A lone tryptophan, one residue from the end of the chain, was the most distinctive feature of this site. It belonged to a DUF2513 domain-containing protein from Bacillales, and the sequence used here may represent just one domain of it.

Target sequence: MIDVNAMKERKKIRLEILEQLYNLHFVAPTQNNCLISKINELYGERNSEKHLAYHYLVTSGYINIDNMDDSVAVSITATGIDYVESYYEKKKDLKAQVLKMNCTPSSRQWK

Starting minibinder, 93 residues: SELEAELARAEAELNALMNRAEAYLNEQGIFINPDLENTADGFIDYIDMAVKFGRRQARRRGAPQPDPELERLYREFKRRRRRVKRLRRRLAA

Nothing was measured in a laboratory: all structures were predicted, and each effect was judged by computation.

The starting binder met the target in three places. In the middle, binder Gly29, Phe31 and Asn33 paired backbone to backbone with the target strand carrying Cys34 and Ile36. On one side, the binder's first helix, Asn38 and Phe43 gathered around the target's tail, from Ser107 through Trp110 to Lys111. On the other, the binder's second helix covered target Ile36, Met68 and Ala73 and formed salt bridges with Lys38 and Asp66. All swaps below were made in the binder, each time on the best design so far.

The first candidate carried A40T, in the second helix, and ranked higher than the start. Binder Ala40 had shared a backbone hydrogen bond with target Lys111, whereas Thr40 made no lasting contact, and other links to target Arg108 and Trp110 disappeared too. These contacts did not explain the gain. Thr40 was carried forward.

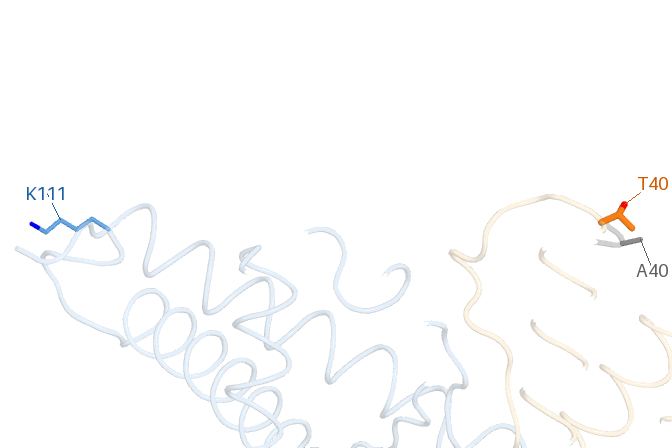
A40T beside target Lys111, with the old side chain in gray, the new one in orange and the target in blue. In every panel, a dashed line is a polar contact in that particular model; the discussion ignores those that don't recur across predictions.

Combining N26D in the first helix with the loop swaps D35A, L36P and E37D was computed to be unfavorable. Binder Asp35 had formed a salt bridge with target Lys50, and binder Glu37 a backbone hydrogen bond with target Glu41. Both vanished as the binder shifted, as did the bridge from binder Asp45 to target Lys38. New contacts along the strand and loop apparently did not compensate, and the swaps were dropped.

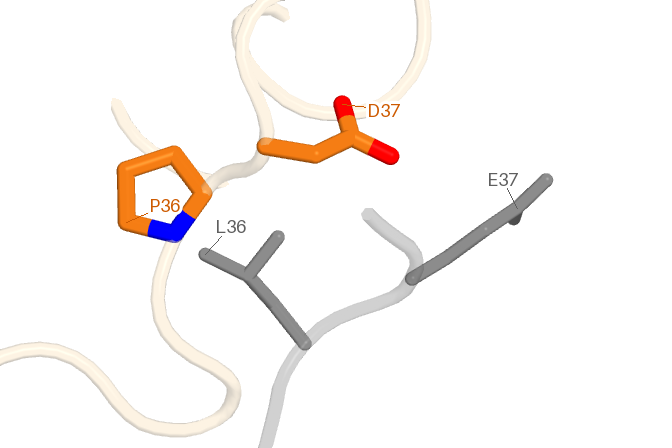
L36P and E37D, with the old binder laid onto the new pose.

With E22D, I32P and F53Y, the design ranked higher. In the first helix, binder Asp22 hydrogen-bonded to and lay against target Trp110, where Glu22 had lacked a steady partner. In the strand, binder Ile32 had only grazed the target, but Pro32 rested against its Arg108. Binder Tyr53, in the second helix, kept the phenylalanine's hydrophobic neighbors. A better hold on the tail was the likely benefit, though no single swap could be credited. All three were kept.

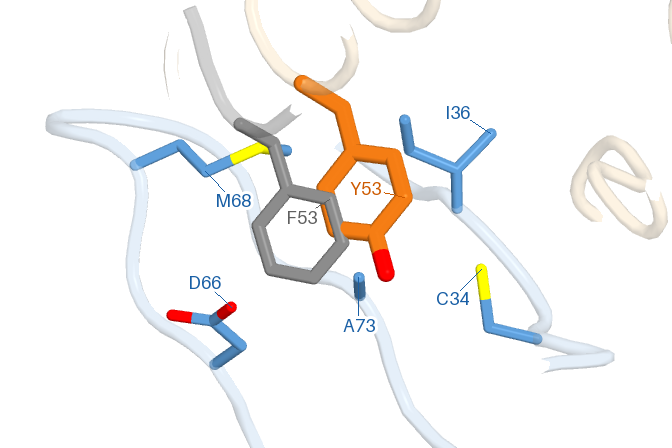
F53Y among target Cys34, Ile36, Asp66, Met68 and Ala73.

A candidate with Q28A, E37F, T40I and D45E ranked far lower and could not be placed reliably on the target. Binder Gln28 and Glu37 had been marginal contacts, while the backbone of Thr40 had by now bonded to target Lys111, and binder Asp45 had paired with target Lys38. Lengthening that acid may have disturbed the salt bridge, but the cause remained unresolved.

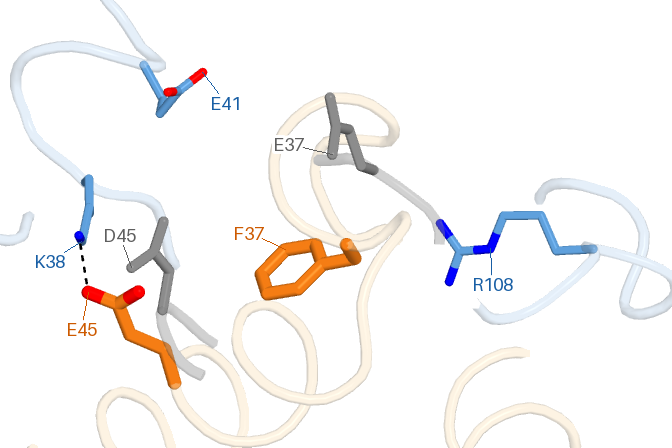
D45E and E37F with target Lys38, Glu41 and Arg108.

N26T, F31H, N38Q and T40A together were computed to be favorable. Binder Thr26 gained a hydrogen bond to target Arg108, where the asparagine had merely brushed target Ala28. Binder His31 preserved the strand pairing and the ring's contacts with target Leu24 and Val27, adding a hydrogen bond to the target's Asn33. In the loop, binder Gln38 traded a hydrogen bond with target Arg108 for one with the backbone of target Gln109, and leaned on Trp110. Binder Asp22 also gained a salt bridge to target Arg108, while the restored Ala40 only skimmed target Lys111. The richer polar network plausibly accounted for the gain, and this candidate became the best design so far.

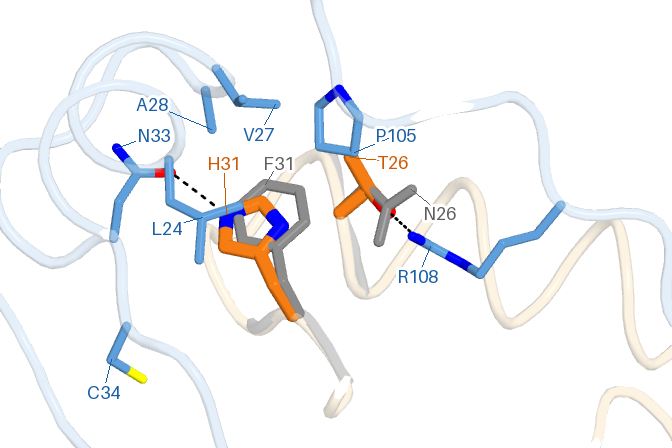
F31H and N26T with target Leu24, Val27, Ala28, Asn33, Cys34, Pro105 and Arg108.

Swapping in Q28D, P32A and F43I made the design rank far lower. Binder Pro32 had supported target Arg108, and binder Phe43 had lain against target Trp110. In the shifted complex, binder Ala32 met target Pro29 instead, Ile43 had no stable partner, and Asp28 stayed peripheral. Binder Asn19 and Asp22 also lost their hydrogen bonds to the tryptophan, suggesting that the contacts around the tail depended on one another.

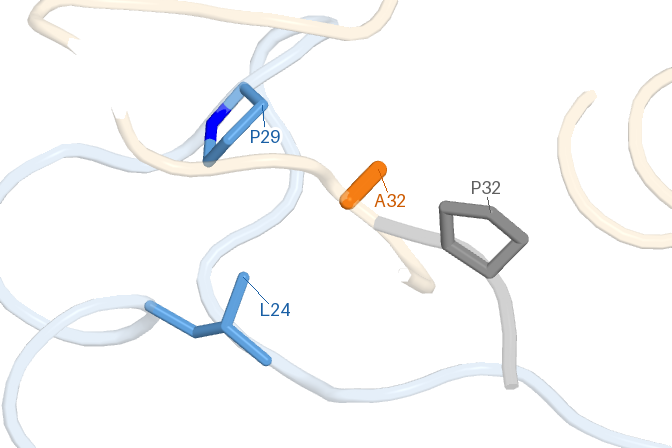
P32A near target Leu24 and Pro29, with the old binder laid onto the new pose.

The set N15D, G29M, Q38Y and D45W was computed to be strongly unfavorable, and no trustworthy complex emerged. Binder Asn15 and Gln38 had held the target's tail, Gly29 had paired with its strand, and Asp45 had bridged to its Lys38. Tryptophan could not supply that negative charge, but with all three regions altered, the damage could have come from any of them.

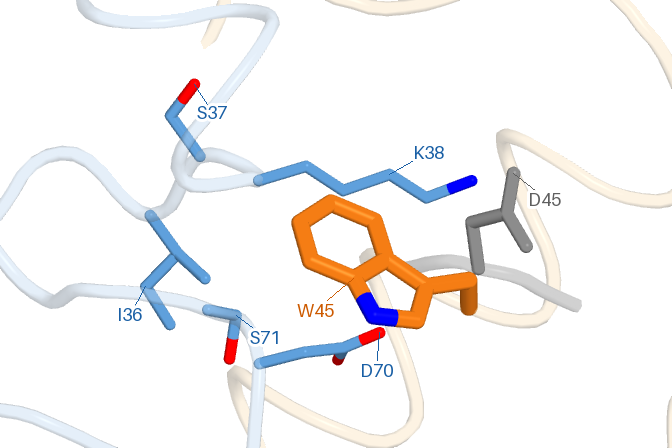
D45W with target Ile36, Ser37, Lys38, Asp70 and Ser71.

I30Y, N33L, M49A and R56Y gave a candidate that ranked far lower, with no dependable placement. Binder Ile30 and Met49 had covered target Ile36, binder Asn33 had hydrogen-bonded to target Ser37, and binder Arg56 had paired with target Asp66. The swaps removed a polar amide, a long hydrophobic side chain and a charge, probably spoiling several complementary contacts at once.

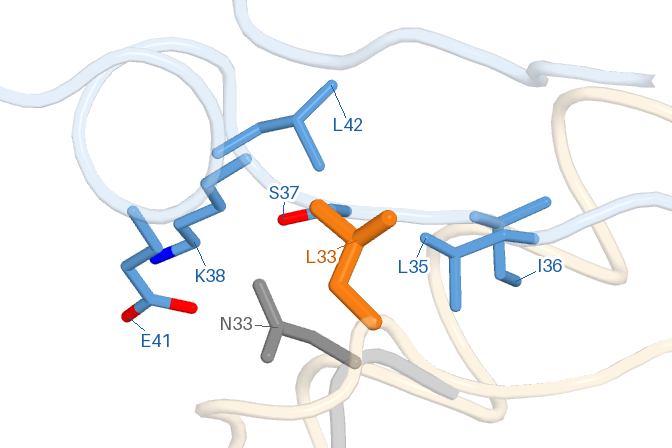
N33L, overlaid on the earlier pose, with target Leu35, Ile36, Ser37, Lys38, Glu41 and Leu42.

When I30W, M49Y and A50M were combined, the computed effect was strongly unfavorable. All three binder positions had faced target Ile36, although Ala50 scarcely reached it, and all three grew larger. Crowding over the target strand was a reasonable guess, but the prediction was too uncertain to show new contacts.

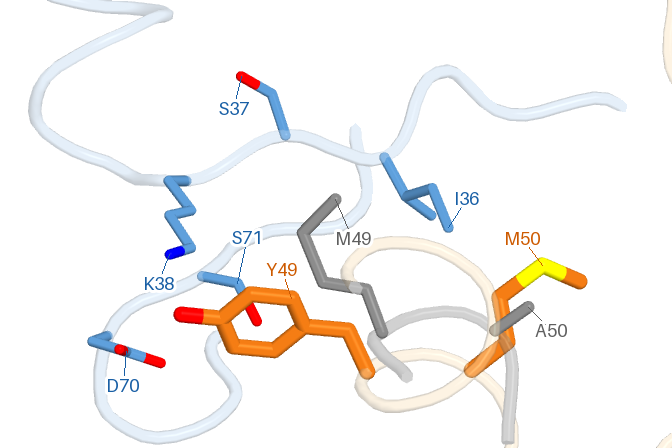
M49Y and A50M, overlaid on the earlier pose, with target Ile36, Ser37, Lys38, Asp70 and Ser71.

G29Q on its own ranked far lower, leaving the binder without a reliable position. Binder Gly29 had sat in the turn between the first helix and the strand, its backbone bonded to target Cys34. Glycine can adopt backbone angles that strain other residues, and it fits where a side chain would collide. Either property might have mattered, and here the loss could be assigned to one position.

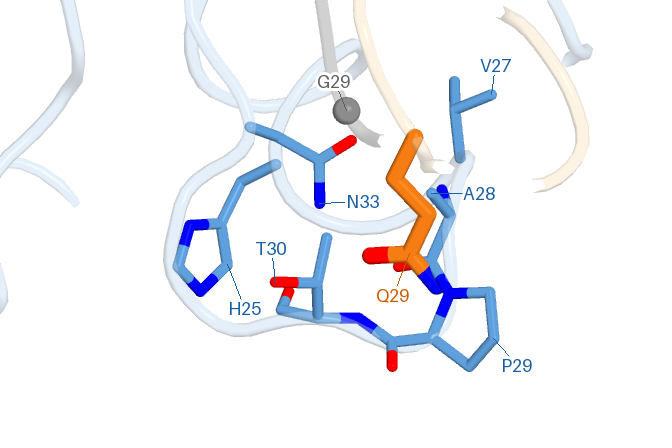
G29Q, overlaid on the earlier pose, with target His25, Val27, Ala28, Pro29, Thr30 and Asn33.

Another single swap, G42F in the second helix, was computed to be highly unfavorable. Binder Gly42 had lightly touched target Trp110. Phe42 found no consistent contact, the binder shifted, and its Asn15, Asn19 and Asp22 lost links to the tail. The glycine probably left room that the tail needed, an example of how a position with little contact can still matter.

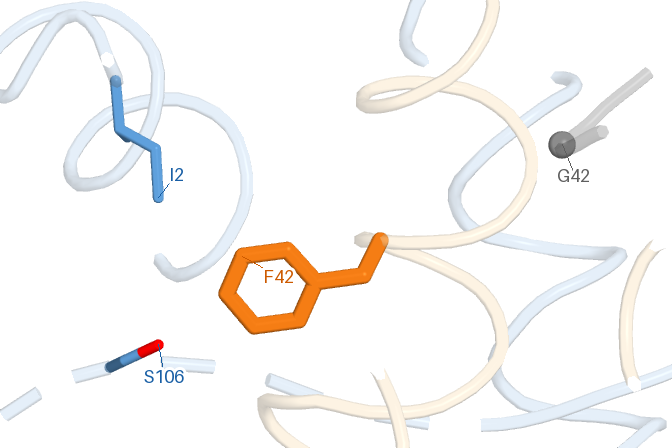
G42F near target Ile2 and Ser106, with the old binder laid onto the new pose.

The candidate bearing D22E, F43I and R56G ranked far lower and yielded no credible complex. Binder Asp22 and Phe43 had both engaged target Trp110, while binder Arg56 had reached target Asp66, Asn67 and Met68. Glutamate kept the charge but changed its reach, isoleucine removed a ring, and glycine removed a whole side chain, so both flanks of the interface may have suffered.

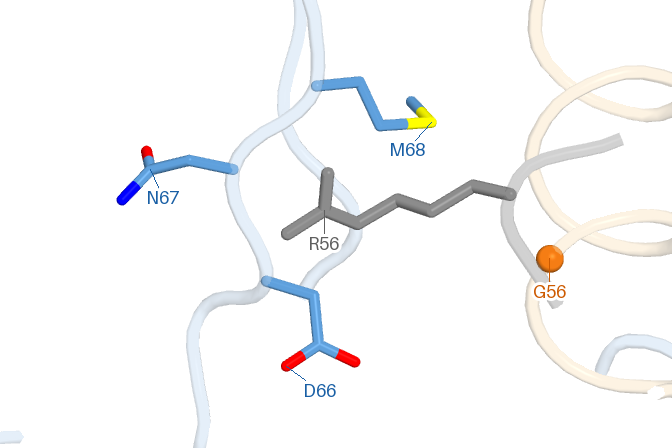
R56G beside target Asp66, Asn67 and Met68.

For G29N, H31W and R56T, the computed result was strongly unfavorable, with the binder's placement unresolved. Tryptophan may have been too large for the space binder His31 had filled beside target Leu24 and Val27, and threonine could not form the salt bridge to target Asp66. Given the G29Q result, losing the glycine might have been enough by itself.

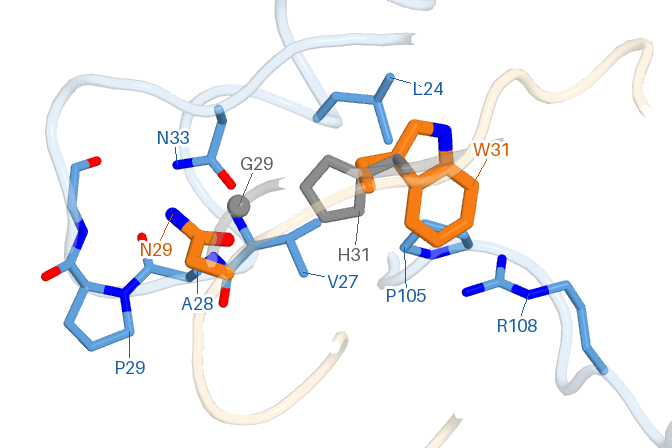
H31W and G29N, overlaid on the earlier pose, with target residues including Leu24, Val27, Asn33 and Arg108.

H31F, P32M and R81F ranked far below the best design so far. Binder Phe31 kept the strand pairing but lacked histidine's hydrogen bond to target Asn33. Binder Met32 lay against target Trp110, whereas proline had met Arg108, and binder Asn19 and Asp22 lost their hydrogen bonds to the tryptophan. Position 81, in the third helix, had no steady contact either way. A rearranged tail seemed the likeliest explanation.

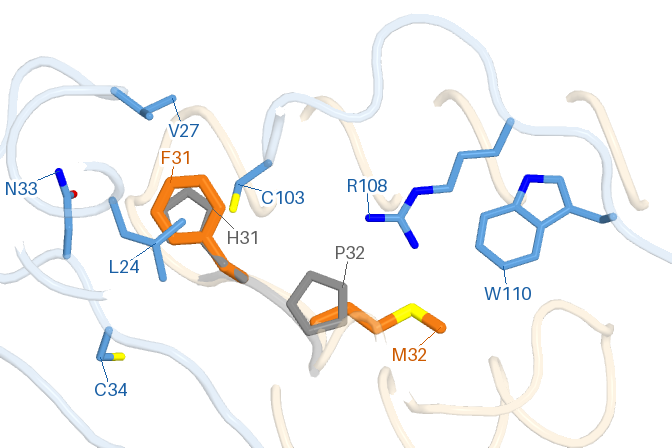
H31F and P32M with target Leu24, Val27, Asn33, Cys34, Cys103, Arg108 and Trp110.

Taken together, E27D, G29N, N33M and F43I were computed to be very unfavorable, and no reliable arrangement was found. Binder Glu27 had hardly touched the target. The other swaps removed the turn's glycine, the amide beside target Ser37 and the ring against target Trp110, making them the more plausible causes.

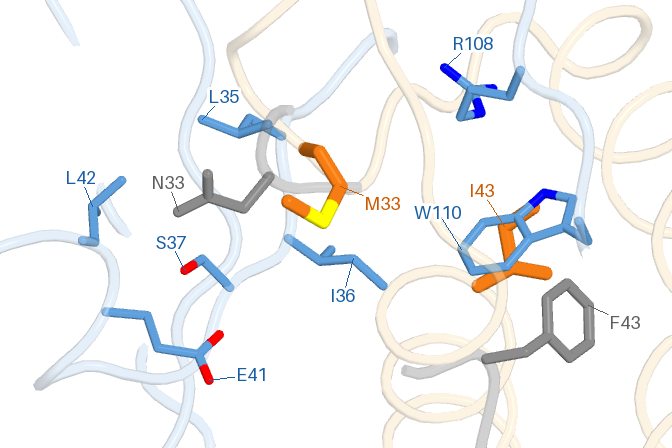
N33M and F43I, overlaid on the earlier pose, with target residues including Leu35, Ile36, Ser37 and Trp110.

With I30M, F43N and M49H, the candidate ranked far lower. Binder Met30 still covered target Ile36, but Asn43 lost touch with target Trp110. Binder His49 hydrogen-bonded to target Ser71 while giving up methionine's contacts with target Ile36, Ser37 and Lys38. The first helix also lost links to the tail. New contacts, including a salt bridge from binder Asp35 to target Lys50, apparently could not offset these losses.

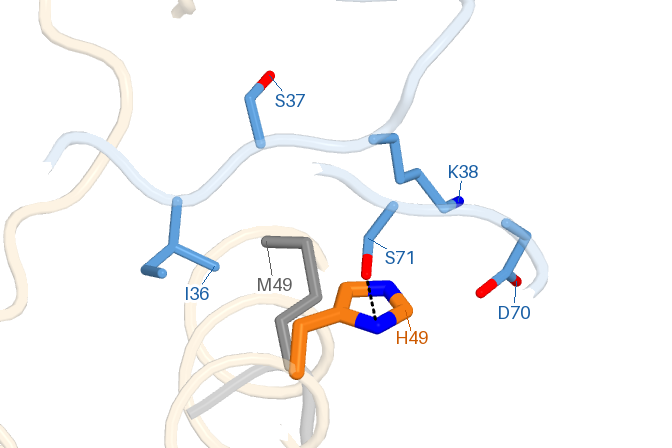
M49H with target Ile36, Ser37, Lys38, Asp70 and Ser71.

The single swap H31Q was computed to be unfavorable. Binder Gln31 retained the backbone pairing and the contact with target Leu24, and even gained a hydrogen bond to target Arg108. However, it lost histidine's packing against target Val27, Asn33 and Cys34, along with the hydrogen bond to that asparagine. Polarity alone seemed insufficient here, and the flat ring probably fitted better.

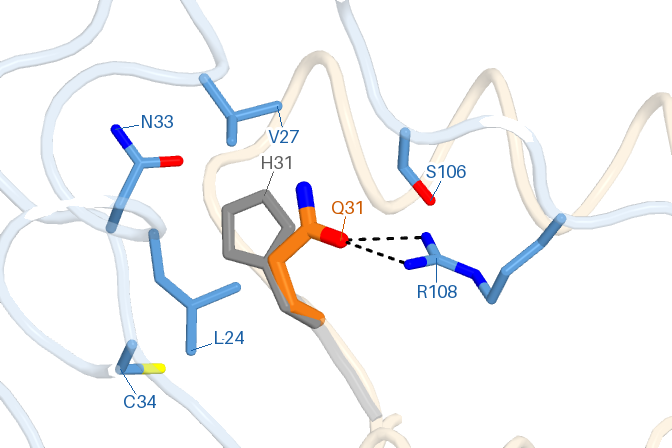
H31Q with target Leu24, Val27, Asn33, Cys34, Ser106 and Arg108.

A candidate combining T26F, Q28Y, T39H and F43T ranked far lower and had no convincing position on the target. Binder Gln28 and Thr39 had been at the fringe. Phenylalanine lacked the hydroxyl of binder Thr26, which had bonded to target Arg108, and threonine offered target Trp110 much less surface than binder Phe43 had. Either loss could have contributed.

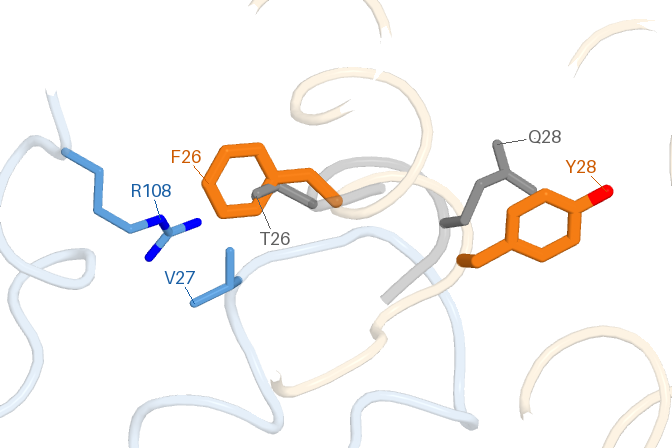
T26F and Q28Y, overlaid on the earlier pose, with target Val27 and Arg108.

The best design overall was the fifth candidate, which ranked far higher than the start and had a confidently predicted interface. It carried E22D, N26T, F31H, I32P, N38Q and F53Y, with position 40 back at alanine.

Final sequence: SELEAELARAEAELNALMNRADAYLTEQGIHPNPDLEQTADGFIDYIDMAVKYGRRQARRRGAPQPDPELERLYREFKRRRRRVKRLRRRLAA

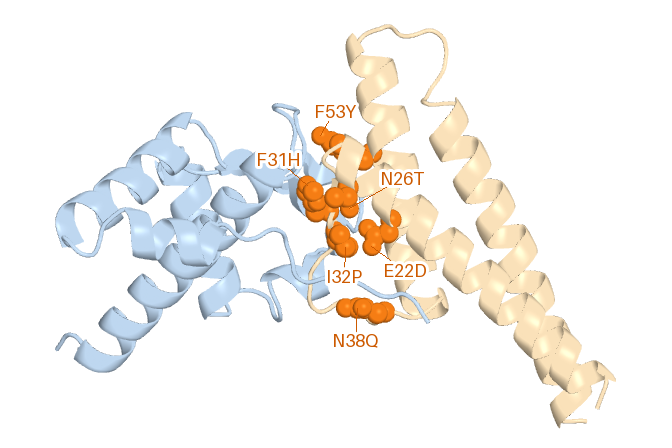
The final complex, with the target in pale blue, the binder in pale orange and side chains that differ from the start as orange spheres.

The predictions favored a binder that paired a short strand with target Cys34 and Ile36. That segment did best with glycine at 29, hydrophobic Ile30, a small hydrogen-bonding ring in His31, and Asn33 beside target Ser37. Around target Arg108 and Trp110, they favored a short acid at binder position 22, polar partners in Asn19, Thr26 and Gln38, and nonpolar surfaces from Met18, Pro32 and Phe43. Along the second helix, binder Tyr46, Met49 and Tyr53 covered the target's sheet, flanked by Asp45 opposite target Lys38 and by Arg56 and Arg60 opposite target Asp66.

Most of these preferences rested on grouped swaps or modelled contacts alone. The clearest warnings came from single swaps: glutamine in place of binder Gly29 or His31, and phenylalanine in place of Gly42. Every candidate that replaced binder Phe43, Met49 or Arg56 also ranked far lower, though always alongside other changes. Overall, the predictions favored keeping those side chains, avoiding extra bulk over target Ile36, and leaving room for target Trp110 among its polar and aromatic partners.